# Nanobody mutations against a transcriptional regulator

The target is a transcriptional regulator, or possibly one domain of it: MTEKSYAEMTEQELREEIARLKEKARKAEQLGIVNEYAVYERKATMAAAYLIDPGTIVKGELYRIDGAPGEFFKVEYLKGRFAWGYRLGGERFEEALPISILLPMKAGK

The starting binder is this nanobody, numbered sequentially rather than by an antibody scheme: QLQLVESGGGLVQAGGSMRLSCAASRNIAALVVGWHRQAPGKQRELVAKISSGGTNYADSVKGRFTISRDNTKNTVYLQMNSLKVEDTAVYYCAAKPEFGPYRYWGQGTQVTVSS

Structure prediction before any mutation:
């Protein structure tokens, strides 16, 4: 069986794949299987990044992080479907976050 | 339910070395694991983390601390070399999904560095 990469999927194919992965993550969480939960959650988050135009993410701007209330991410640059930058608060740790989990600070939230 | 248990802390002379262990009750290979520390009167801070994408360190410990994992033992280690008095703190092992907040925490192990 040949799997399409997320980049090759249509929006409908991506949404179906995300739903499938989220259901698997939900079942793993319910069963307490933390490693499987983490794998499916990561995959769903990565697939969702392909539904978002990277051009909507602004270099130098602050974003909230979906699933991490109270944490903020400063975007330094983009590479593919990742925003590279750092979380505020504490020592700077550069990391890449998929653009699917970056939430705007204003305008609807 | 994931449990994390730290061990290996204690008293050490400045300039010395110590290795901390974080034993997990379940497979954590897909999780990010971070060592955090909290000195008296200070906020808890991340000092090192390990993920599938590699390792990362706070500037204050770079070159002195090394984080590693042994997935066959569900264990993450923190090797601490060239210890300084300012490294004195309770050290906590914590785990999270790759993009989420740390949600699984150990009870901590005390490291005391004397001059």

All structures and binding changes here are computer predictions, not experimental observations.

## 1. p.Glu98Gln

Binder Glu98, in the CDR3 loop, forms a salt bridge with target Arg42, so what happens when p.Glu98Gln removes its charge?

The predicted effect is neutral, and the starting nanobody remains the working design. Gln98 still rests against Arg42, which suggests that a similarly sized polar side chain can stand in for the charged one.

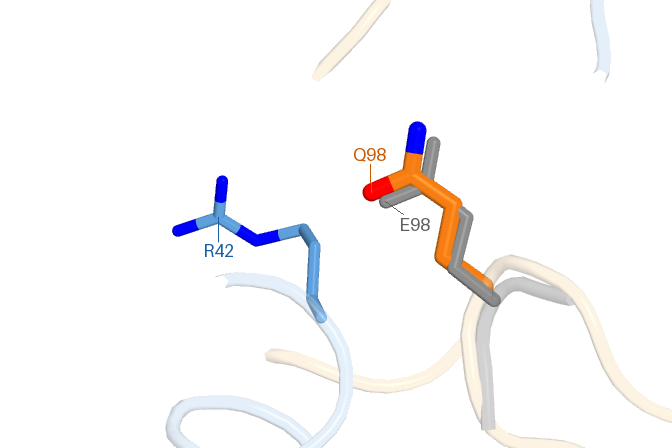
Binder mutation p.Glu98Gln beside target Arg42, with the old side chain gray, the new one orange and the target blue. Only one of the repeated predictions is pictured each time, with dashes for its possible hydrogen bonds; the text counts only contacts that most of the models share.

## 2. p.Asn56Tyr

In CDR2, binder Asn56 lies against target Phe93 and hydrogen-bonds to the backbone of target Glu94. How does p.Asn56Tyr fare?

It is predicted to weaken binding greatly and is dropped. The mutant cannot be placed reliably on the target. Tyrosine is probably too large to reproduce the short amide's bond to the backbone.

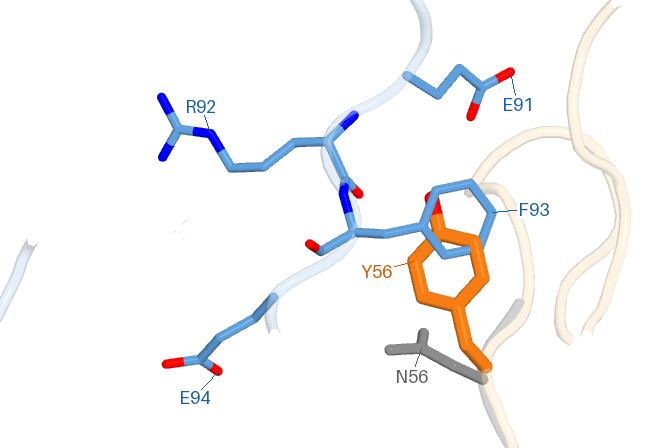
p.Asn56Tyr overlaid on the working design's pose, near target Phe93 and Glu94.

## 3. p.Ile28Ser + p.Ala58Tyr

Binder Ile28 in CDR1 only grazes target Asn35, while Ala58 in CDR2 sits against target Glu91 and Phe93. What follows from p.Ile28Ser + p.Ala58Tyr?

The predicted effect is negative, so neither is kept. Tyr58 touches and hydrogen-bonds to Glu91 but gives up the Phe93 contact, and Ser28 stays peripheral. The lost packing may outweigh the new bond, although either mutation could be responsible.

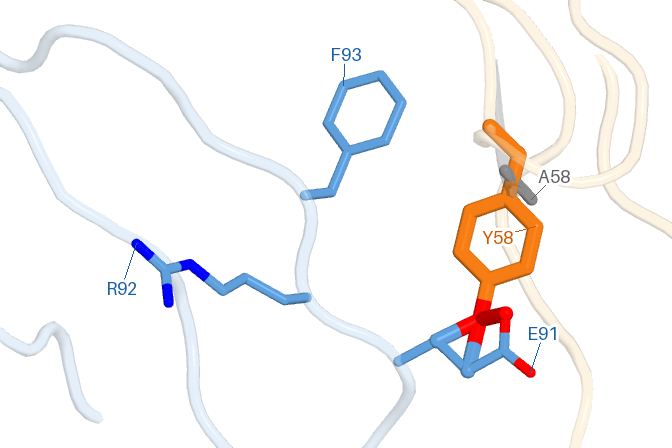
p.Ala58Tyr with target Glu91, Arg92 and Phe93.

## 4. p.Glu98Trp + p.Tyr104Lys

Binder Glu98 pairs with target Arg42, and Tyr104, also in CDR3, leans on target Val34. What does p.Glu98Trp + p.Tyr104Lys do?

The pair is predicted to be very harmful and is discarded. No dependable bound arrangement emerges. Removing the charge at 98 is tolerated in mutant 1, so likelier causes are tryptophan's bulk or a charged lysine beside nonpolar Val34.

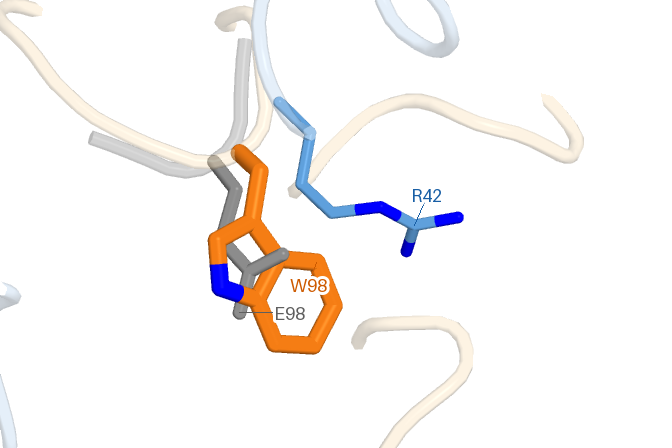
p.Glu98Trp next to target Arg42.

## 5. p.Asn27Ser + p.Tyr57Trp

Binder Asn27 in CDR1 contacts target Asn35, and Tyr57 in CDR2 just brushes target Phe93. How does p.Asn27Ser + p.Tyr57Trp compare?

This mutant is predicted to weaken binding, and the working design stands. Ser27 gains a hydrogen bond to Asn35, while Trp57 still hardly reaches Phe93. These contacts do not explain the decline.

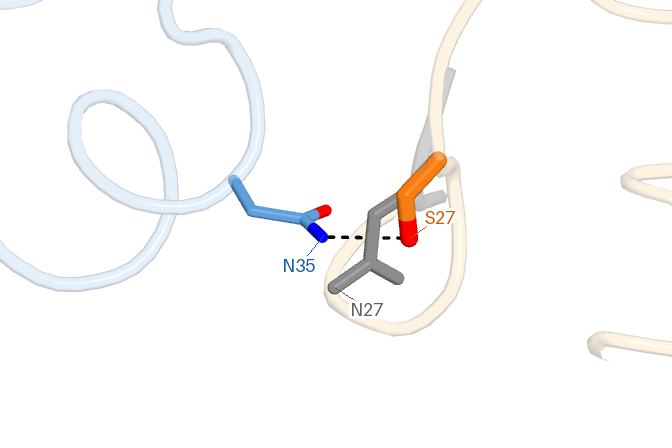
p.Asn27Ser beside target Asn35.

## 6. p.Ala30Gly

The backbone of binder Ala30, in CDR1, hydrogen-bonds to target Asn35. What happens when p.Ala30Gly removes its methyl group?

The predicted effect is negative, and alanine stays. Gly30 merely skims target Ala38, and the backbone bonds to Asn35 from binder positions 29 and 30 both disappear. Glycine's flexibility probably loosens the loop shape that presents them.

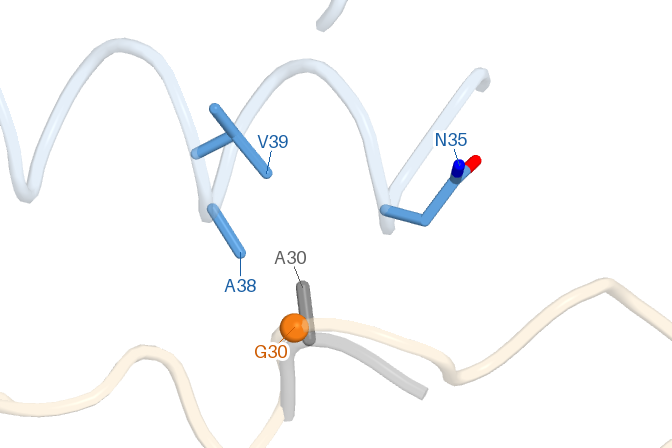
p.Ala30Gly with target Asn35, Ala38 and Val39.

## 7. p.Phe99Asp

Binder Phe99 in CDR3 nestles among target Thr45, Met46, Pro98 and Ile101. What is the effect of p.Phe99Asp?

Aspartate is predicted to weaken binding sharply and is not kept. The mutant has no trustworthy pose. A small charged group is presumably unable to cover this largely nonpolar patch, and costly to pull out of water.

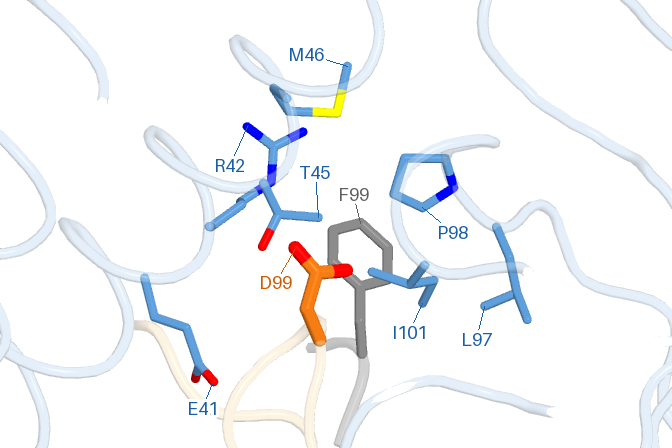
p.Phe99Asp overlaid on the working design's pose, among target Thr45, Met46, Pro98 and Ile101.

## 8. p.Leu31Tyr + p.Asn56Tyr

Binder Leu31 in CDR1 touches target Val34, while binder Asn56 engages target Phe93 and the Glu94 backbone. How does p.Leu31Tyr + p.Asn56Tyr turn out?

The predicted effect is strongly negative, and both are dropped. Where the nanobody sits becomes uncertain. Tyr56 does similar damage alone, so this says little about Tyr31.

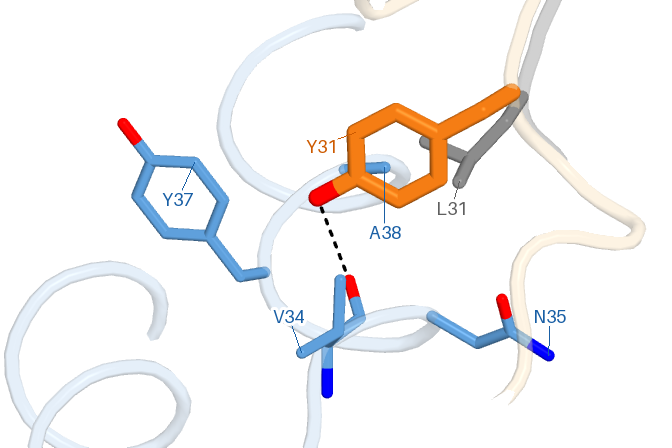
p.Leu31Tyr near target Val34, Asn35, Tyr37 and Ala38.

## 9. p.Pro101His

Binder Pro101 in CDR3 rests on target Gly67. What comes of p.Pro101His?

It is predicted to strengthen binding, and this mutant becomes the working design. His101 hydrogen-bonds to the Gly67 backbone and touches target Ala68, while the backbone of binder Gly100 gains a bond to target Arg87. Histidine can donate a hydrogen bond, unlike proline, and removing proline's constraint may also let the loop settle more favorably.

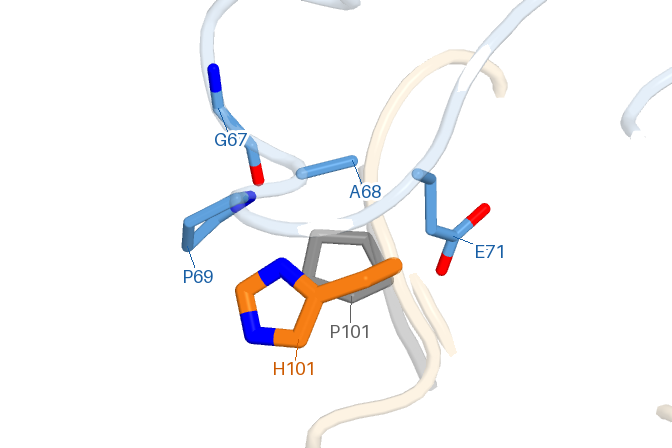
p.Pro101His with target Gly67, Ala68, Pro69 and Glu71.

## 10. p.Ala30Gly

With His101 in place, binder Ala30 still bonds through its backbone to target Asn35. What does p.Ala30Gly do in this setting?

Once more it is predicted to be harmful and is left out. Binder positions 29 and 30 again lose their bonds to Asn35, leaving Gly30 in faint contact with target Ala38. The CDR3 change apparently does not relax what CDR1 needs.

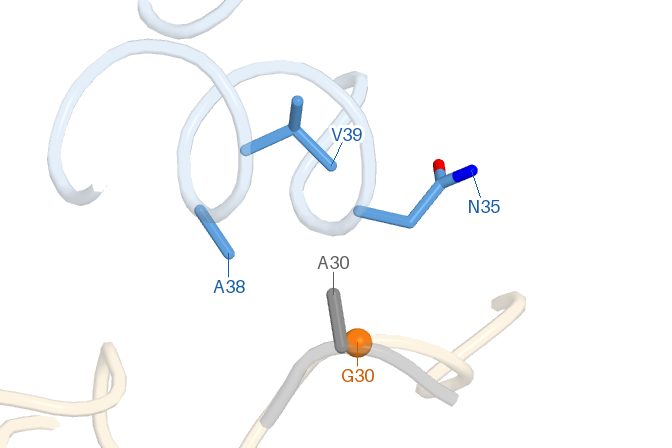
p.Ala30Gly beside target Asn35, Ala38 and Val39.

## 11. p.Ala30Gly + p.Asn56Tyr

Binder Ala30 bonds to target Asn35, and binder Asn56 meets target Phe93 and Glu94. How do the mutations combine in p.Ala30Gly + p.Asn56Tyr?

Together they are predicted to weaken binding severely, so the working design is unchanged. No reliable complex is found. Each is unfavorable alone, and nothing suggests that one compensates for the other.

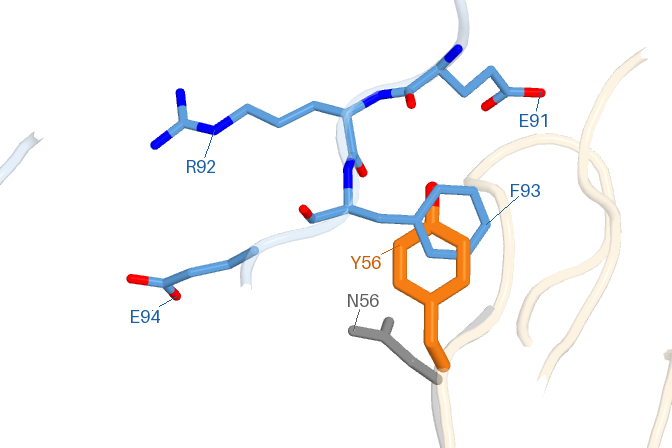
p.Asn56Tyr superimposed on the working design's pose, with target Glu91, Arg92, Phe93 and Glu94.

## 12. p.Lys96Gln + p.Phe99Tyr

Binder Lys96 in CDR3 sits near target Arg87, another positive charge. In the working design, binder Phe99 touches target Arg42, Thr45, Met46, Phe82, Leu97, Pro98 and Ile101. What results from p.Lys96Gln + p.Phe99Tyr?

The pair is predicted to be helpful, and both join His101 in the working design. The backbones of binder Gln96 and Pro97 now hydrogen-bond to Arg42, and Tyr99 keeps the contacts with Arg42, Thr45, Met46 and Pro98. Binder Glu98 trades its Arg42 salt bridge for a hydrogen bond to target Tyr37, and binder Lys49 gains contact with target Phe93.

Relieving charge repulsion while keeping an aromatic ring is a plausible explanation, but neither mutation can be credited alone.

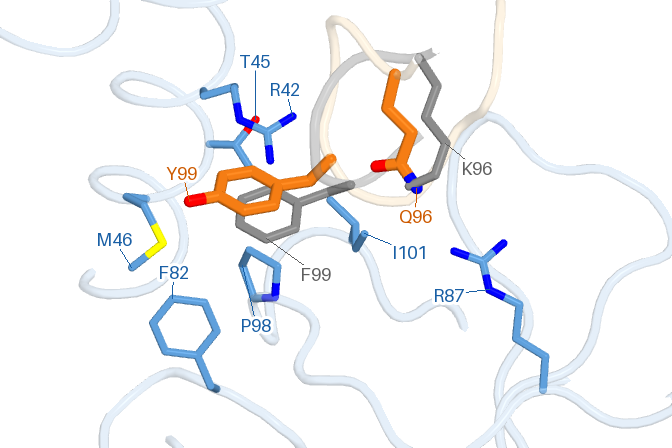
p.Lys96Gln + p.Phe99Tyr with target Arg42, Thr45, Met46, Arg87 and Pro98.

## 13. p.Ile28His + p.Tyr99Gln

Binder Ile28 scarcely meets target Asn35, whereas binder Tyr99 lies across target Arg42, Thr45, Met46 and Pro98. How does p.Ile28His + p.Tyr99Gln fare?

Its predicted effect is strongly negative, and it is set aside. The binder's placement is too uncertain to assign contacts. Loss of the ring at 99 is the likelier cause, in line with mutant 7, though His28 may contribute.

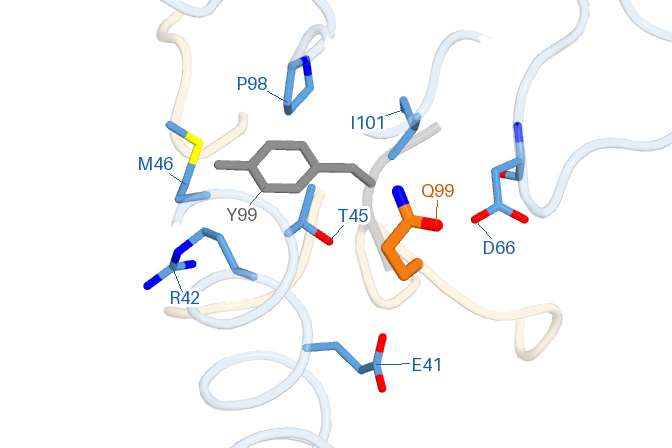
p.Tyr99Gln among target Arg42, Thr45, Met46 and Pro98.

## 14. p.Arg103Leu

Binder Arg103 in CDR3 makes a salt bridge with target Glu29 and a hydrogen bond to target Tyr37. What does p.Arg103Leu change?

Leucine is predicted to weaken binding, so arginine is retained. Leu103 makes no lasting contact with the target, probably because it lacks both the reach and the polar groups these partners require.

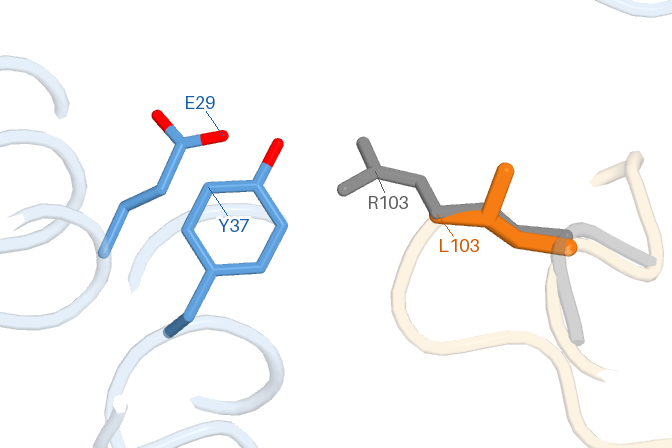
p.Arg103Leu with target Glu29 and Tyr37.

## 15. p.Tyr99Phe + p.His101Pro

Binder Tyr99 covers target Arg42, Thr45, Met46 and Pro98, and binder His101 bonds to the backbone of target Gly67. What if p.Tyr99Phe + p.His101Pro restores both starting residues?

The reversal is predicted to be very harmful and is not adopted. Phe99 loses the Met46 contact, and Pro101 touches Gly67 without a hydrogen bond. Binder Pro97 also loses its bond to Arg42, and binder Glu98 its hold on target Tyr37. Gln96 is still present, so it seems unable to sustain this network alone. Mutant 9 suggests that losing histidine explains part of the decline.

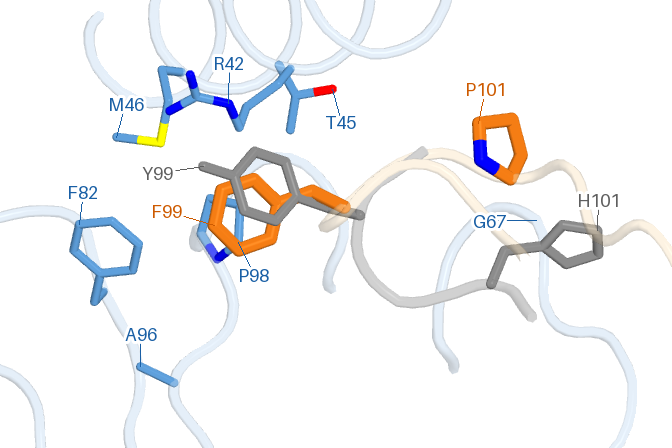
p.Tyr99Phe + p.His101Pro near target Arg42, Thr45, Met46, Gly67 and Pro98.

## 16. p.Asn27Thr

Binder Asn27 lies against target Asn35. How does p.Asn27Thr compare?

It is predicted to be harmless but offers no clear gain, so asparagine stays. Thr27 makes the same contact, suggesting that the amide itself is not essential.

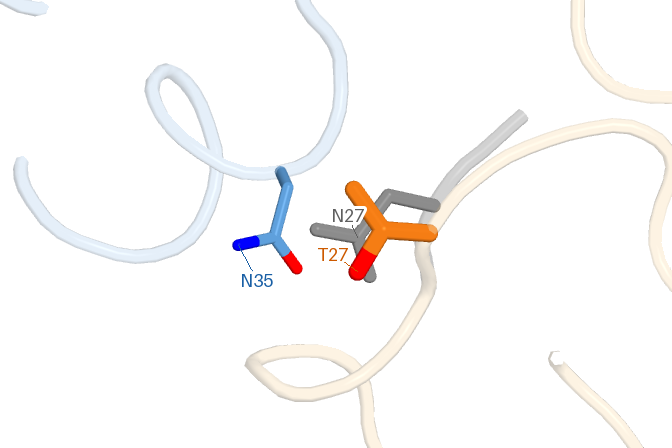
p.Asn27Thr next to target Asn35.

## 17. p.Tyr99Gly + p.Gly100Ala

Binder Tyr99 contacts target Arg42, Thr45, Met46 and Pro98, while the backbone of neighboring Gly100 bonds to target Arg87. What happens with p.Tyr99Gly + p.Gly100Ala?

These mutations are predicted to weaken binding greatly, and neither is kept. No convincing pose remains. Removing the ring probably leaves its patch uncovered, and alanine may also restrict the loop's turn, but the two effects cannot be separated.

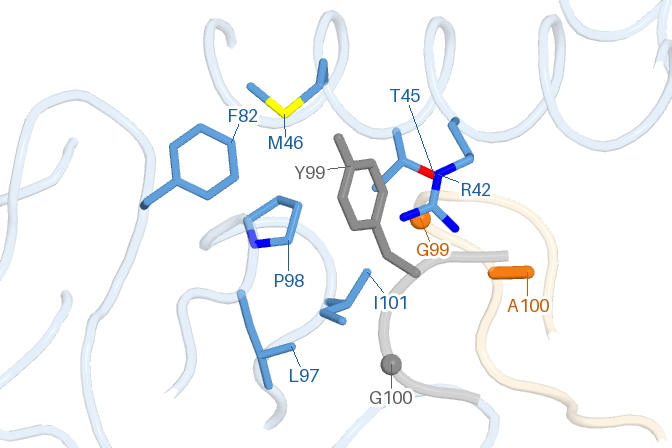
p.Tyr99Gly + p.Gly100Ala overlaid on the working design's pose, with target Arg42, Thr45, Met46 and Pro98.

## 18. p.Pro97Tyr

Binder Pro97 in CDR3 sits against target Tyr37 and bonds through its backbone to target Arg42. What is the effect of p.Pro97Tyr?

The predicted effect is strongly negative, so proline remains. Tyr97 touches target Val34, Tyr37 and Ala38 but lacks the bond to Arg42. Binder Glu98 regains its Arg42 salt bridge, and binder Tyr99 reaches target Ile101. However, binder Leu31 and Lys49 lose contact with target Ala38 and Phe93, respectively, and binder Ser60 loses its backbone bond to target Glu91. Such distant losses suggest that the larger residue shifts the whole nanobody.

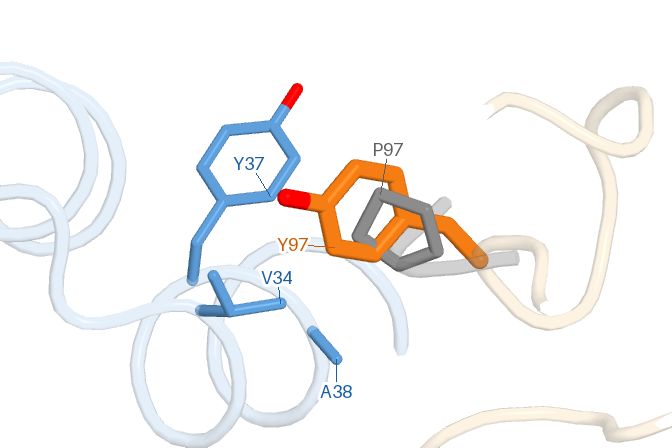
p.Pro97Tyr with target Val34, Tyr37 and Ala38.

## The resulting design and what the target favors

The best design is mutant 12, carrying p.Lys96Gln + p.Phe99Tyr + p.Pro101His. It is predicted to bind far better than the starting nanobody, with moderate confidence in the modelled interface.

Its sequence is: QLQLVESGGGLVQAGGSMRLSCAASRNIAALVVGWHRQAPGKQRELVAKISSGGTNYADSVKGRFTISRDNTKNTVYLQMNSLKVEDTAVYYCAAQPEYGHYRYWGQGTQVTVSS

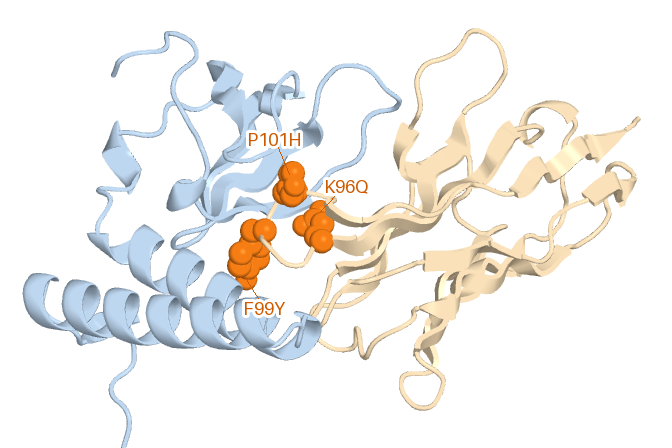
The whole final complex, with the target pale blue, the binder pale orange and the side chains that differ from the start as orange spheres.

The predictions favor a binder whose CDR3 sets an aromatic ring at 99 against target Arg42, Thr45, Met46 and Pro98. Around it, they favor compact Pro97, a hydrogen-bonding histidine at 101 facing target Gly67, and long, positive Arg103 reaching target Glu29. Neutral Gln96 is favored together with Tyr99, near the target's positive Arg42 and Arg87. Binder position 98 tolerates glutamine in the starting design, and position 27 accepts threonine.

Two other regions support the modelled interface. Binder Ala29 and Ala30 offer their backbones to target Asn35, while binder Leu31 and Tyr104 provide nonpolar surface for target Val34. In CDR2, short, polar Asn56 meets target Phe93 and Glu94, and positive Lys49 pairs with target Glu95.

The predictions argue against glycine at binder position 30, tyrosine at 56 or 97, leucine at 103 and loss of the ring at 99. They favor judging each mutation across the whole interface, since a new local contact can come with losses elsewhere.